The binder covers a patch made mostly of loops on a bacterial DUF7710 domain-containing protein. One stretch of this surface carries an aspartate, a lysine and aromatic rings, and leads to a helical glutamine. Another places small residues between a phenylalanine and a tyrosine.

Target sequence: MDYIWIFKGSGKTEFPSAVFSKKSNAIKWIAENELTGVLTKYPIDIPLFEWAIENDYFTPKNELQRNAKAIENFNSAYLEHYHFKKGK

Starting minibinder, 90 residues: DLAEEYGKEIAEALSKEGPNAPADDKGVSIEYLPSSNSIILKDANGKKRQYLIDKDLKEALSKFIESPAFKKLSPELRKKLKKIVKEINQ

Predicted structure:
């Protein structure tokens, strides 16, 4: 399974500021610029809704948990992630 | 009844708290993640399940903290679970 590292800064924006194929490159960039935010590992080509079901982390309980809103807004706490404060 | 289904899953996941957890792991945990509108349960075997918060899950958790199974949980877990139930019912 291929995955990618996404960095979201501490600001009010909900959009990530960088994407990295390698964790080490992301960590170096965060350290060099003393950044604050969250670095999260995402599977490539697998939506999180499907990923969570395939890994048995989530089972939709009714049709409201299978509708477009549930799919488009789904986020998983089980994605590997790291918090940074001023590069550390 | 979905609330009953949640209640069985909660009791099953949390009822195995004990000293025989793997090294470096307490075994059982519960987390509330507001950003994902989710409750995360990890049982004594390390199995993790994510639950989207709906009215039936709120009912199941509220009933669980009044149950005998809840009283058998560690003080730390009881305190955390009561806090979570309070937060999700606001």
């Amino acid at each position: 399974m291929d995955y990618i590292w996404i960095f979201k800064g501490s600001g009010k924006t909900e959009f990530p500021s960088a994407v990295f194929s390698k964790k080490s490159n992301a960590i170096k960039w965060i350290a060099e610029n003393e950044l604050t935010g969250v670095l999260t590992k995402y599977p490539i080509d697998i939506p999180l809704f499907e990923w969570a079901i395939e890994n048995d982390y989530f089972t939709p309980k009714n049709e409201l948990q299978r509708n477009a809103k549930a799919i488009e807004n789904f986020n998983s706490a089980y994605l590997e992630h790291y918090h940074f404060k001023k590069g550390k | 009844d979905l609330a009953e289904e949640y209640g069985k899953e909660i009791a099953e996941a949390l009822s195995k708290e004990g000293p025989n957890a793997p090294a470096d792991d307490k075994g059982v945990s519960i987390e509330y993640l507001p950003s994902s509108n989710s409750i995360i349960l990890k049982d004594a075997n390390g199995k993790k399940r994510q639950y989207l918060i709906d009215k039936d899950l709120k009912e199941a958790l509220s009933k669980f903290i009044e149950s005998p199974a809840f009283k058998k949980l560690s003080p730390e877990l009881r305190k955390k679970l009561k806090k979570i139930v309070k937060e999700i019912n606001q």

The structures here are computer models, so every effect on binding is a prediction rather than a measurement.

At the start, the binder's third strand pairs with the backbone of target Y57, its second strand touches target Y78, and its first helix meets target K61 and Q65. All mutations are in the binder, and each trial is compared with the baseline, the best design so far.

Problem: Should L33D bind the target worse than the starting design?

Solution: No, it is predicted to bind far better, and it becomes the baseline. In the first strand, leucine and aspartate alike only graze target A77. The gains come elsewhere: binder L41 hydrogen-bonds to target Y78 through backbone, binder K48 rests against target Y57, and binder Q50 against target S76. Replacing a greasy side chain with a charged one may let the strands settle differently.

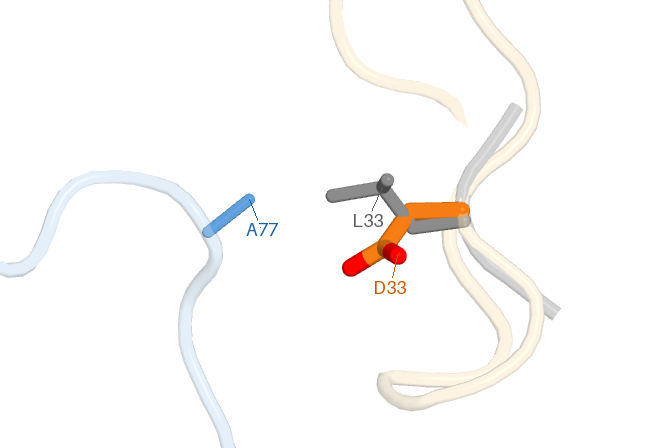
L33D beside target A77, with the old side chain in gray, the new one in orange and the target in blue. Throughout, dashed lines are the polar contacts of just the one model drawn; the text counts only contacts that most of the models share.

Problem: Is E9K an upgrade or a downgrade?

Solution: A large predicted downgrade. Binder E9, in the first helix, forms a salt bridge with target K61, whereas the variant cannot be placed reliably on the target. Reversing the charge plausibly turns attraction into repulsion.

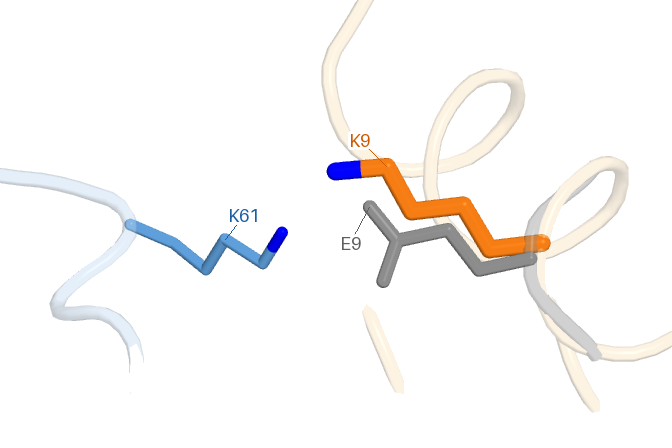
E9K near target K61, with the variant laid onto the earlier design's pose.

Problem: Can we order R49H without worrying about losing binding?

Solution: By prediction, yes: binding should hold steady, and the baseline stays. In the third strand, histidine gives up arginine's salt bridge with target D56 and hydrogen bond to target T59, but keeps the backbone hydrogen bond to target Y78. The side-chain contacts seem dispensable, perhaps because binder K47 also pairs with D56.

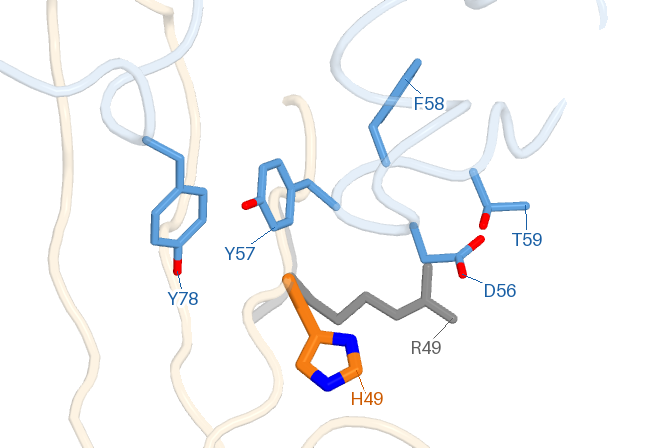
R49H with target D56, Y57, F58, T59 and Y78.

Problem: What is the expected binding outcome of Q50M?

Solution: Probably diminished binding. Methionine preserves the third strand's backbone pairing with target Y57 and its packing against target F74, but loses glutamine's hydrogen bonds to target S76 and the N75 backbone. Binder L41 and R49 also lose their backbone bonds to target Y78. This loop appears to need a polar amide, which methionine cannot imitate.

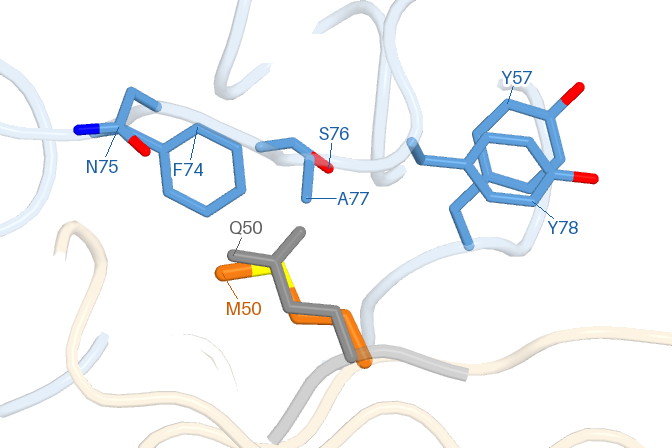
Q50M with target Y57, F74, N75, S76 and Y78.

Problem: If we swap in K47S, does the binder hold the target any differently?

Solution: Yes, its predicted hold is far weaker. Lysine reaches from the third strand to form a salt bridge with target D56, while the short, neutral serine makes no lasting contact. Binder R49 loses its bridge to D56 too, and binder Q50 and L52 lose some packing. Leaving the aspartate without these partners may loosen the whole strand.

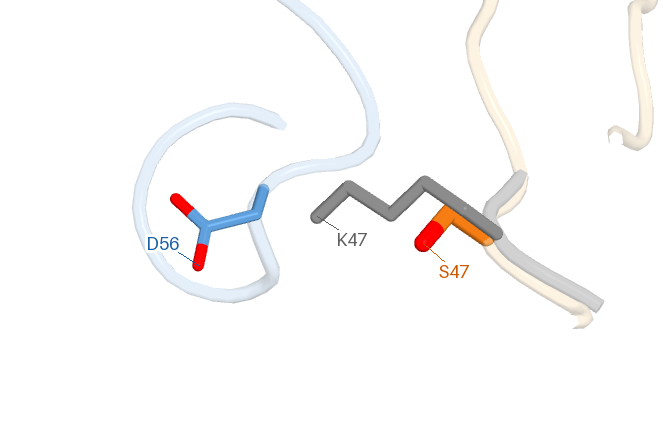
K47S near target D56.

Problem: Does K48Q bind more tightly or more loosely than the baseline?

Solution: More loosely, the model predicts. Like lysine, glutamine at this third-strand position lies against target Y57 and Y78, but binder Q50 loses its packing against target F74 and S76. Lysine's long chain and positive tip may suit the aromatic rings better, though the contacts do not establish this.

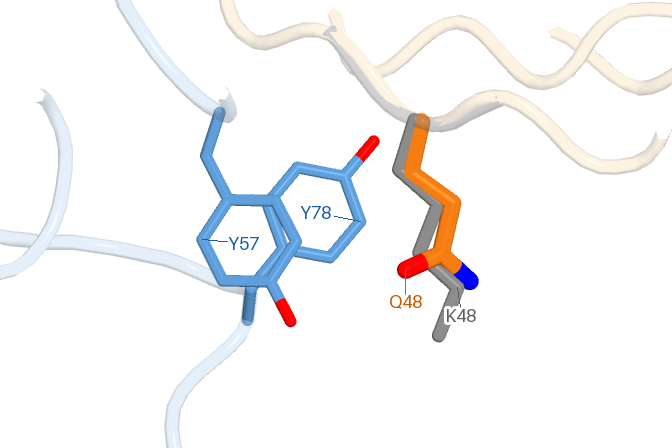
K48Q with target Y57 and Y78.

Problem: Should Q50S bind worse than the baseline?

Solution: Yes, far worse by prediction. No dependable binding arrangement emerges to replace glutamine's contacts with target Y57, F74, N75 and S76. Serine is polar but short, while methionine is long but nonpolar, so the position seems to need both reach and hydrogen bonding.

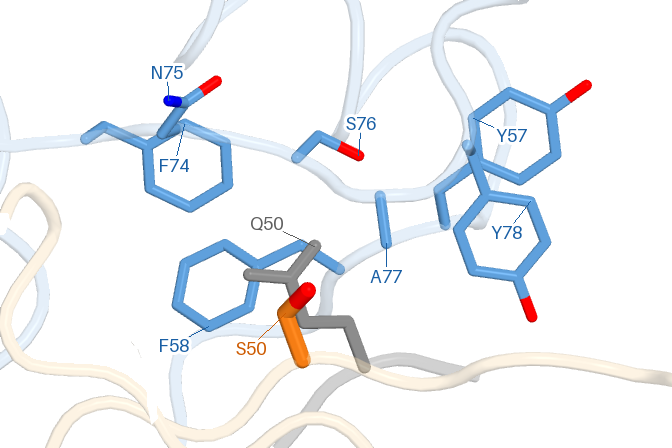
Q50S with target Y57, F74, N75 and S76.

Problem: Does Y6H count as an upgrade or a downgrade?

Solution: A large downgrade in predicted binding. Histidine still touches target K61 but loses tyrosine's hydrogen bond to target Q65. Binder E5 and E9, in the same helix, also lose their salt bridges with K61. The longer tyrosine may tether the helix where its acids can reach that lysine.

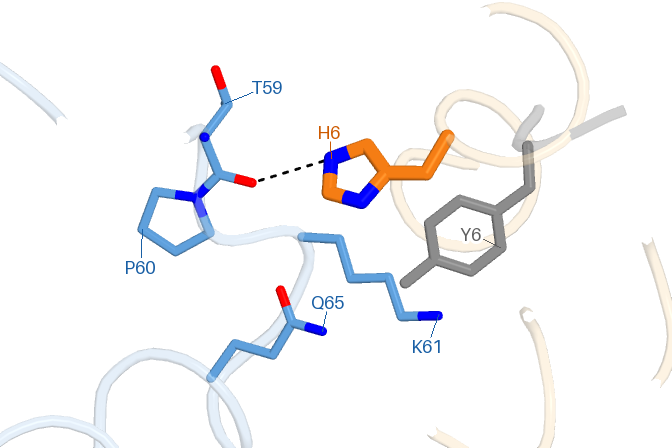
Y6H with target T59, P60, K61 and Q65.

Problem: Can we order S62K/F64I without fear of losing binding?

Solution: Yes, binding is expected to improve, and both mutations enter the baseline. These second-helix positions make no persistent target contact before or after, although binder R49 gains packing against target F58. The effect is presumably indirect, and neither mutation can be credited alone.

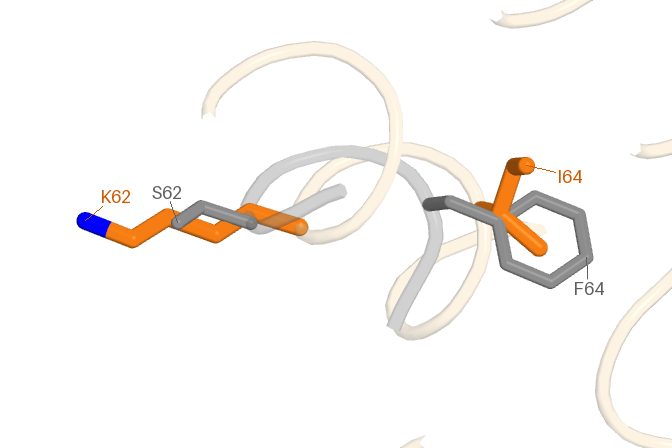
S62K/F64I, with no target residue close enough to draw.

Problem: What binding outcome should we expect from K8R?

Solution: Probably unchanged binding, so K8 stays. Neither lysine nor arginine engages the target from this first-helix position, and the charge is preserved. Binder D33 loses its light touch on target A77 at no apparent cost.

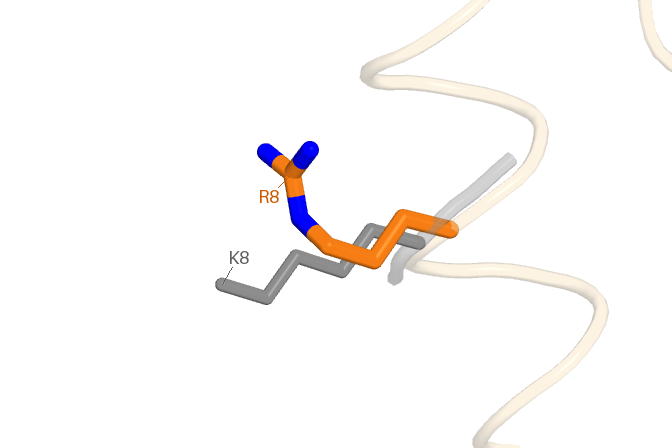
K8R, with no target residue close enough to draw.

Problem: With Y6Q/K48M swapped in, does the binder's hold change?

Solution: Yes, it is predicted to weaken greatly, and the model finds no trustworthy placement. The mutations remove the tyrosine that meets target K61 and Q65, and the lysine lying against target Y57 and Y78. Both positions have already proved sensitive in the models, so either or both could be responsible.

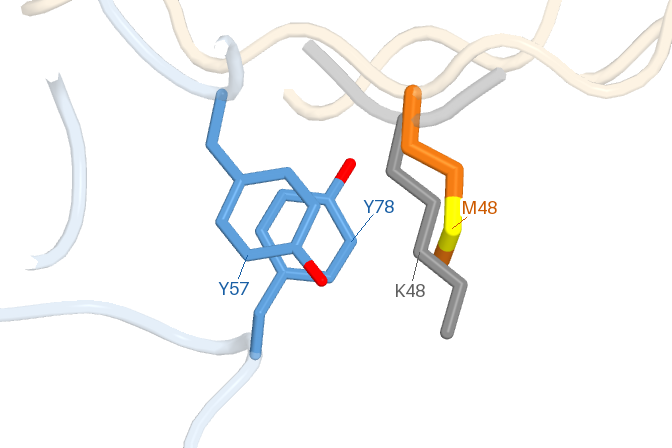
K48M, from Y6Q/K48M, with target Y57 and Y78.

Problem: Does I40Y bind the target more tightly or more loosely?

Solution: Far more tightly, by prediction, and it becomes the baseline. From the second strand, isoleucine touches target A77 and Y78. Tyrosine keeps these contacts, extends to target S76 and hydrogen-bonds to the A77 backbone. Binder Q50 also gains packing against Y78, while binder D33 leaves A77. A broad ring with a polar tip seems to suit this loop, covering its small residues while bonding to its backbone.

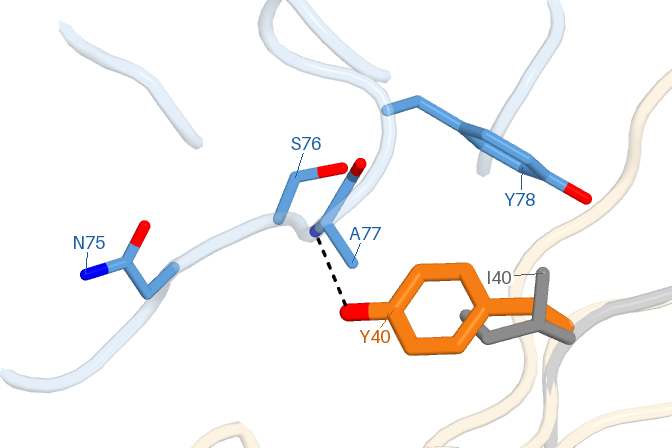
I40Y with target N75, S76, A77 and Y78.

Problem: Should R49K/E66K bind worse than the baseline?

Solution: No, it should bind about the same, and the baseline stands. Lysine at 49 retains arginine's salt bridge and hydrogen bond to target D56, and the backbone bond to target Y78. It drops the contacts with target F58 and T59, but also avoids arginine's closeness to the positive target K61. Binder position 66, in the second helix, stays out of contact with either charge.

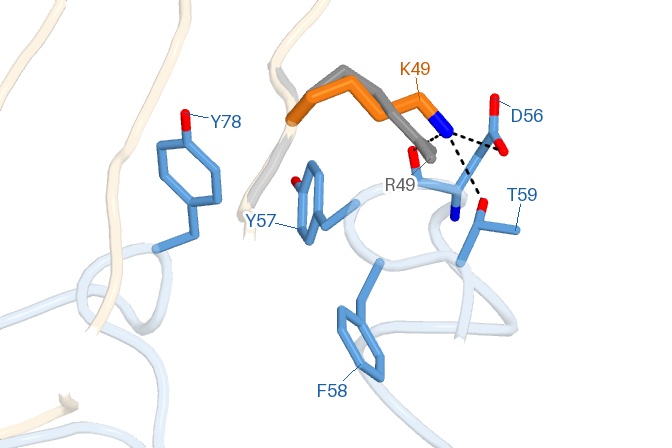
R49K, from R49K/E66K, with target D56, F58, T59 and Y78.

Problem: Is D1S/P22S an upgrade or a downgrade for binding?

Solution: Neither; the prediction is a sideways move, and it is not carried forward. Both positions lie in binder loops without lasting target contact, before or after. Binder R49 loses its packing against target F58, apparently harmlessly.

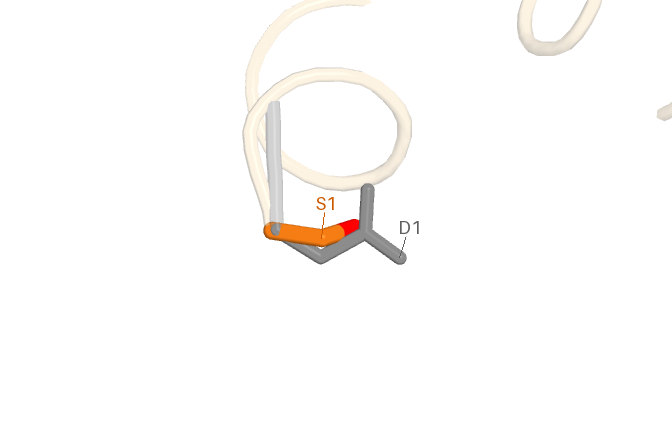
D1S, from D1S/P22S, with no target residue close enough to draw.

Problem: Can we order R49K alone without worrying about losing binding?

Solution: Yes, predicted binding holds steady, though the baseline keeps its arginine. Lysine again keeps target D56 and Y78 while releasing F58 and T59. Relief from the like charge of target K61 may offset those losses, or they may simply matter little. The match with R49K/E66K suggests that E66K is neutral too.

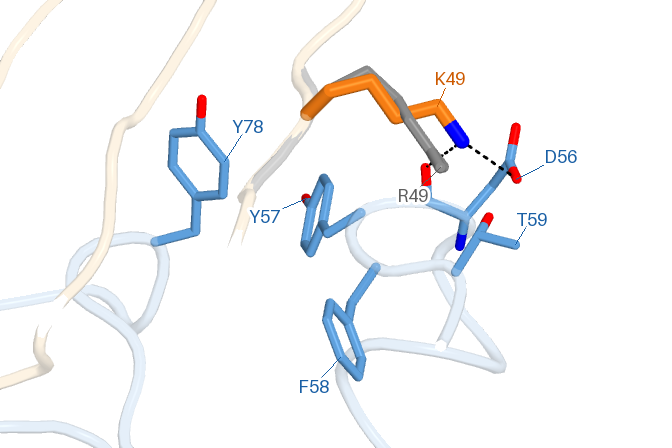
R49K with target D56, F58, T59 and Y78.

Problem: What is the expected outcome of R49W/L52E?

Solution: Probably greatly diminished binding. Tryptophan at 49 keeps only the backbone bond to target Y78. Farther along the third strand, leucine 52 nestles against target F58, Q65 and F74, whereas glutamate retains only F58. A charge beside these aromatic rings is a plausible culprit, since position 49 tolerates histidine and lysine. However, tryptophan's bulk may also hurt, and this trial cannot separate the two.

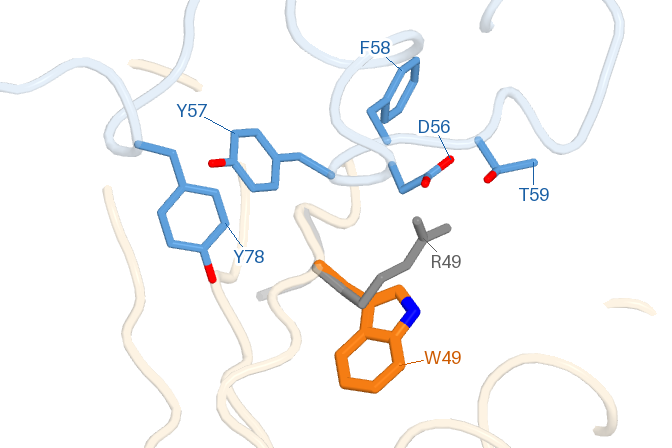
R49W, from R49W/L52E, with target D56, F58, T59 and Y78.

Problem: If we swap in I53V, does the binder hold on any differently?

Solution: Not really; the predicted hold is much as before, and I53 stays. In the loop after the third strand, neither side chain has a steady target contact, so trimming one carbon seems to matter little.

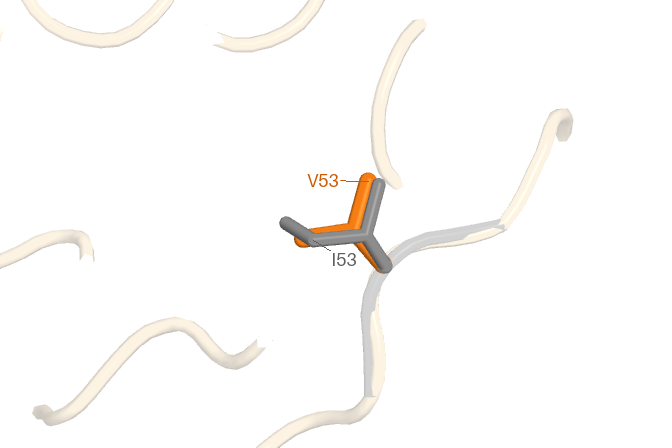
I53V, with no target residue close enough to draw.

The best design overall carries L33D/I40Y/S62K/F64I. It is predicted to bind far better than the start, with a confidently modelled interface.

Final sequence: DLAEEYGKEIAEALSKEGPNAPADDKGVSIEYDPSSNSIYLKDANGKKRQYLIDKDLKEALKKIIESPAFKKLSPELRKKLKKIVKEINQ

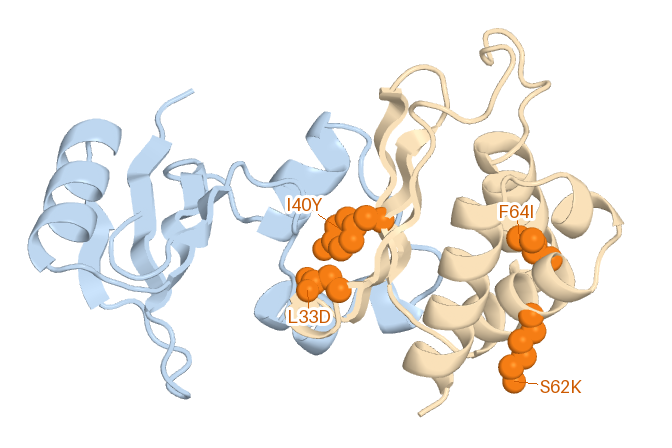
The final complex, with the target in pale blue, the binder in pale orange and side chains that differ from the start as orange spheres.

What, then, does this target want? The predictions favor a binder strand paired with the backbone of target Y57. Along it, they favor lysine at 47 for target D56, lysine at 48 against target Y57 and Y78, and glutamine at 50 for the target's F74 to S76 stretch. Leucine at 52 appears to suit target F58 and F74, although it is never tested alone. Binder position 49 is more forgiving, accepting arginine, lysine or histidine.

On the neighboring strand, they favor tyrosine at 40 over target S76 to Y78. On the binder's first helix, they favor tyrosine at 6 reaching target Q65, with glutamate at 9 facing target K61. Aspartate at 33 and the S62K/F64I pair seem to help indirectly.

The predictions argue against a positive charge at binder position 9, shorter replacements at 6, 47 or 50, glutamine at 48, a nonpolar tip at 50, and the R49W/L52E combination.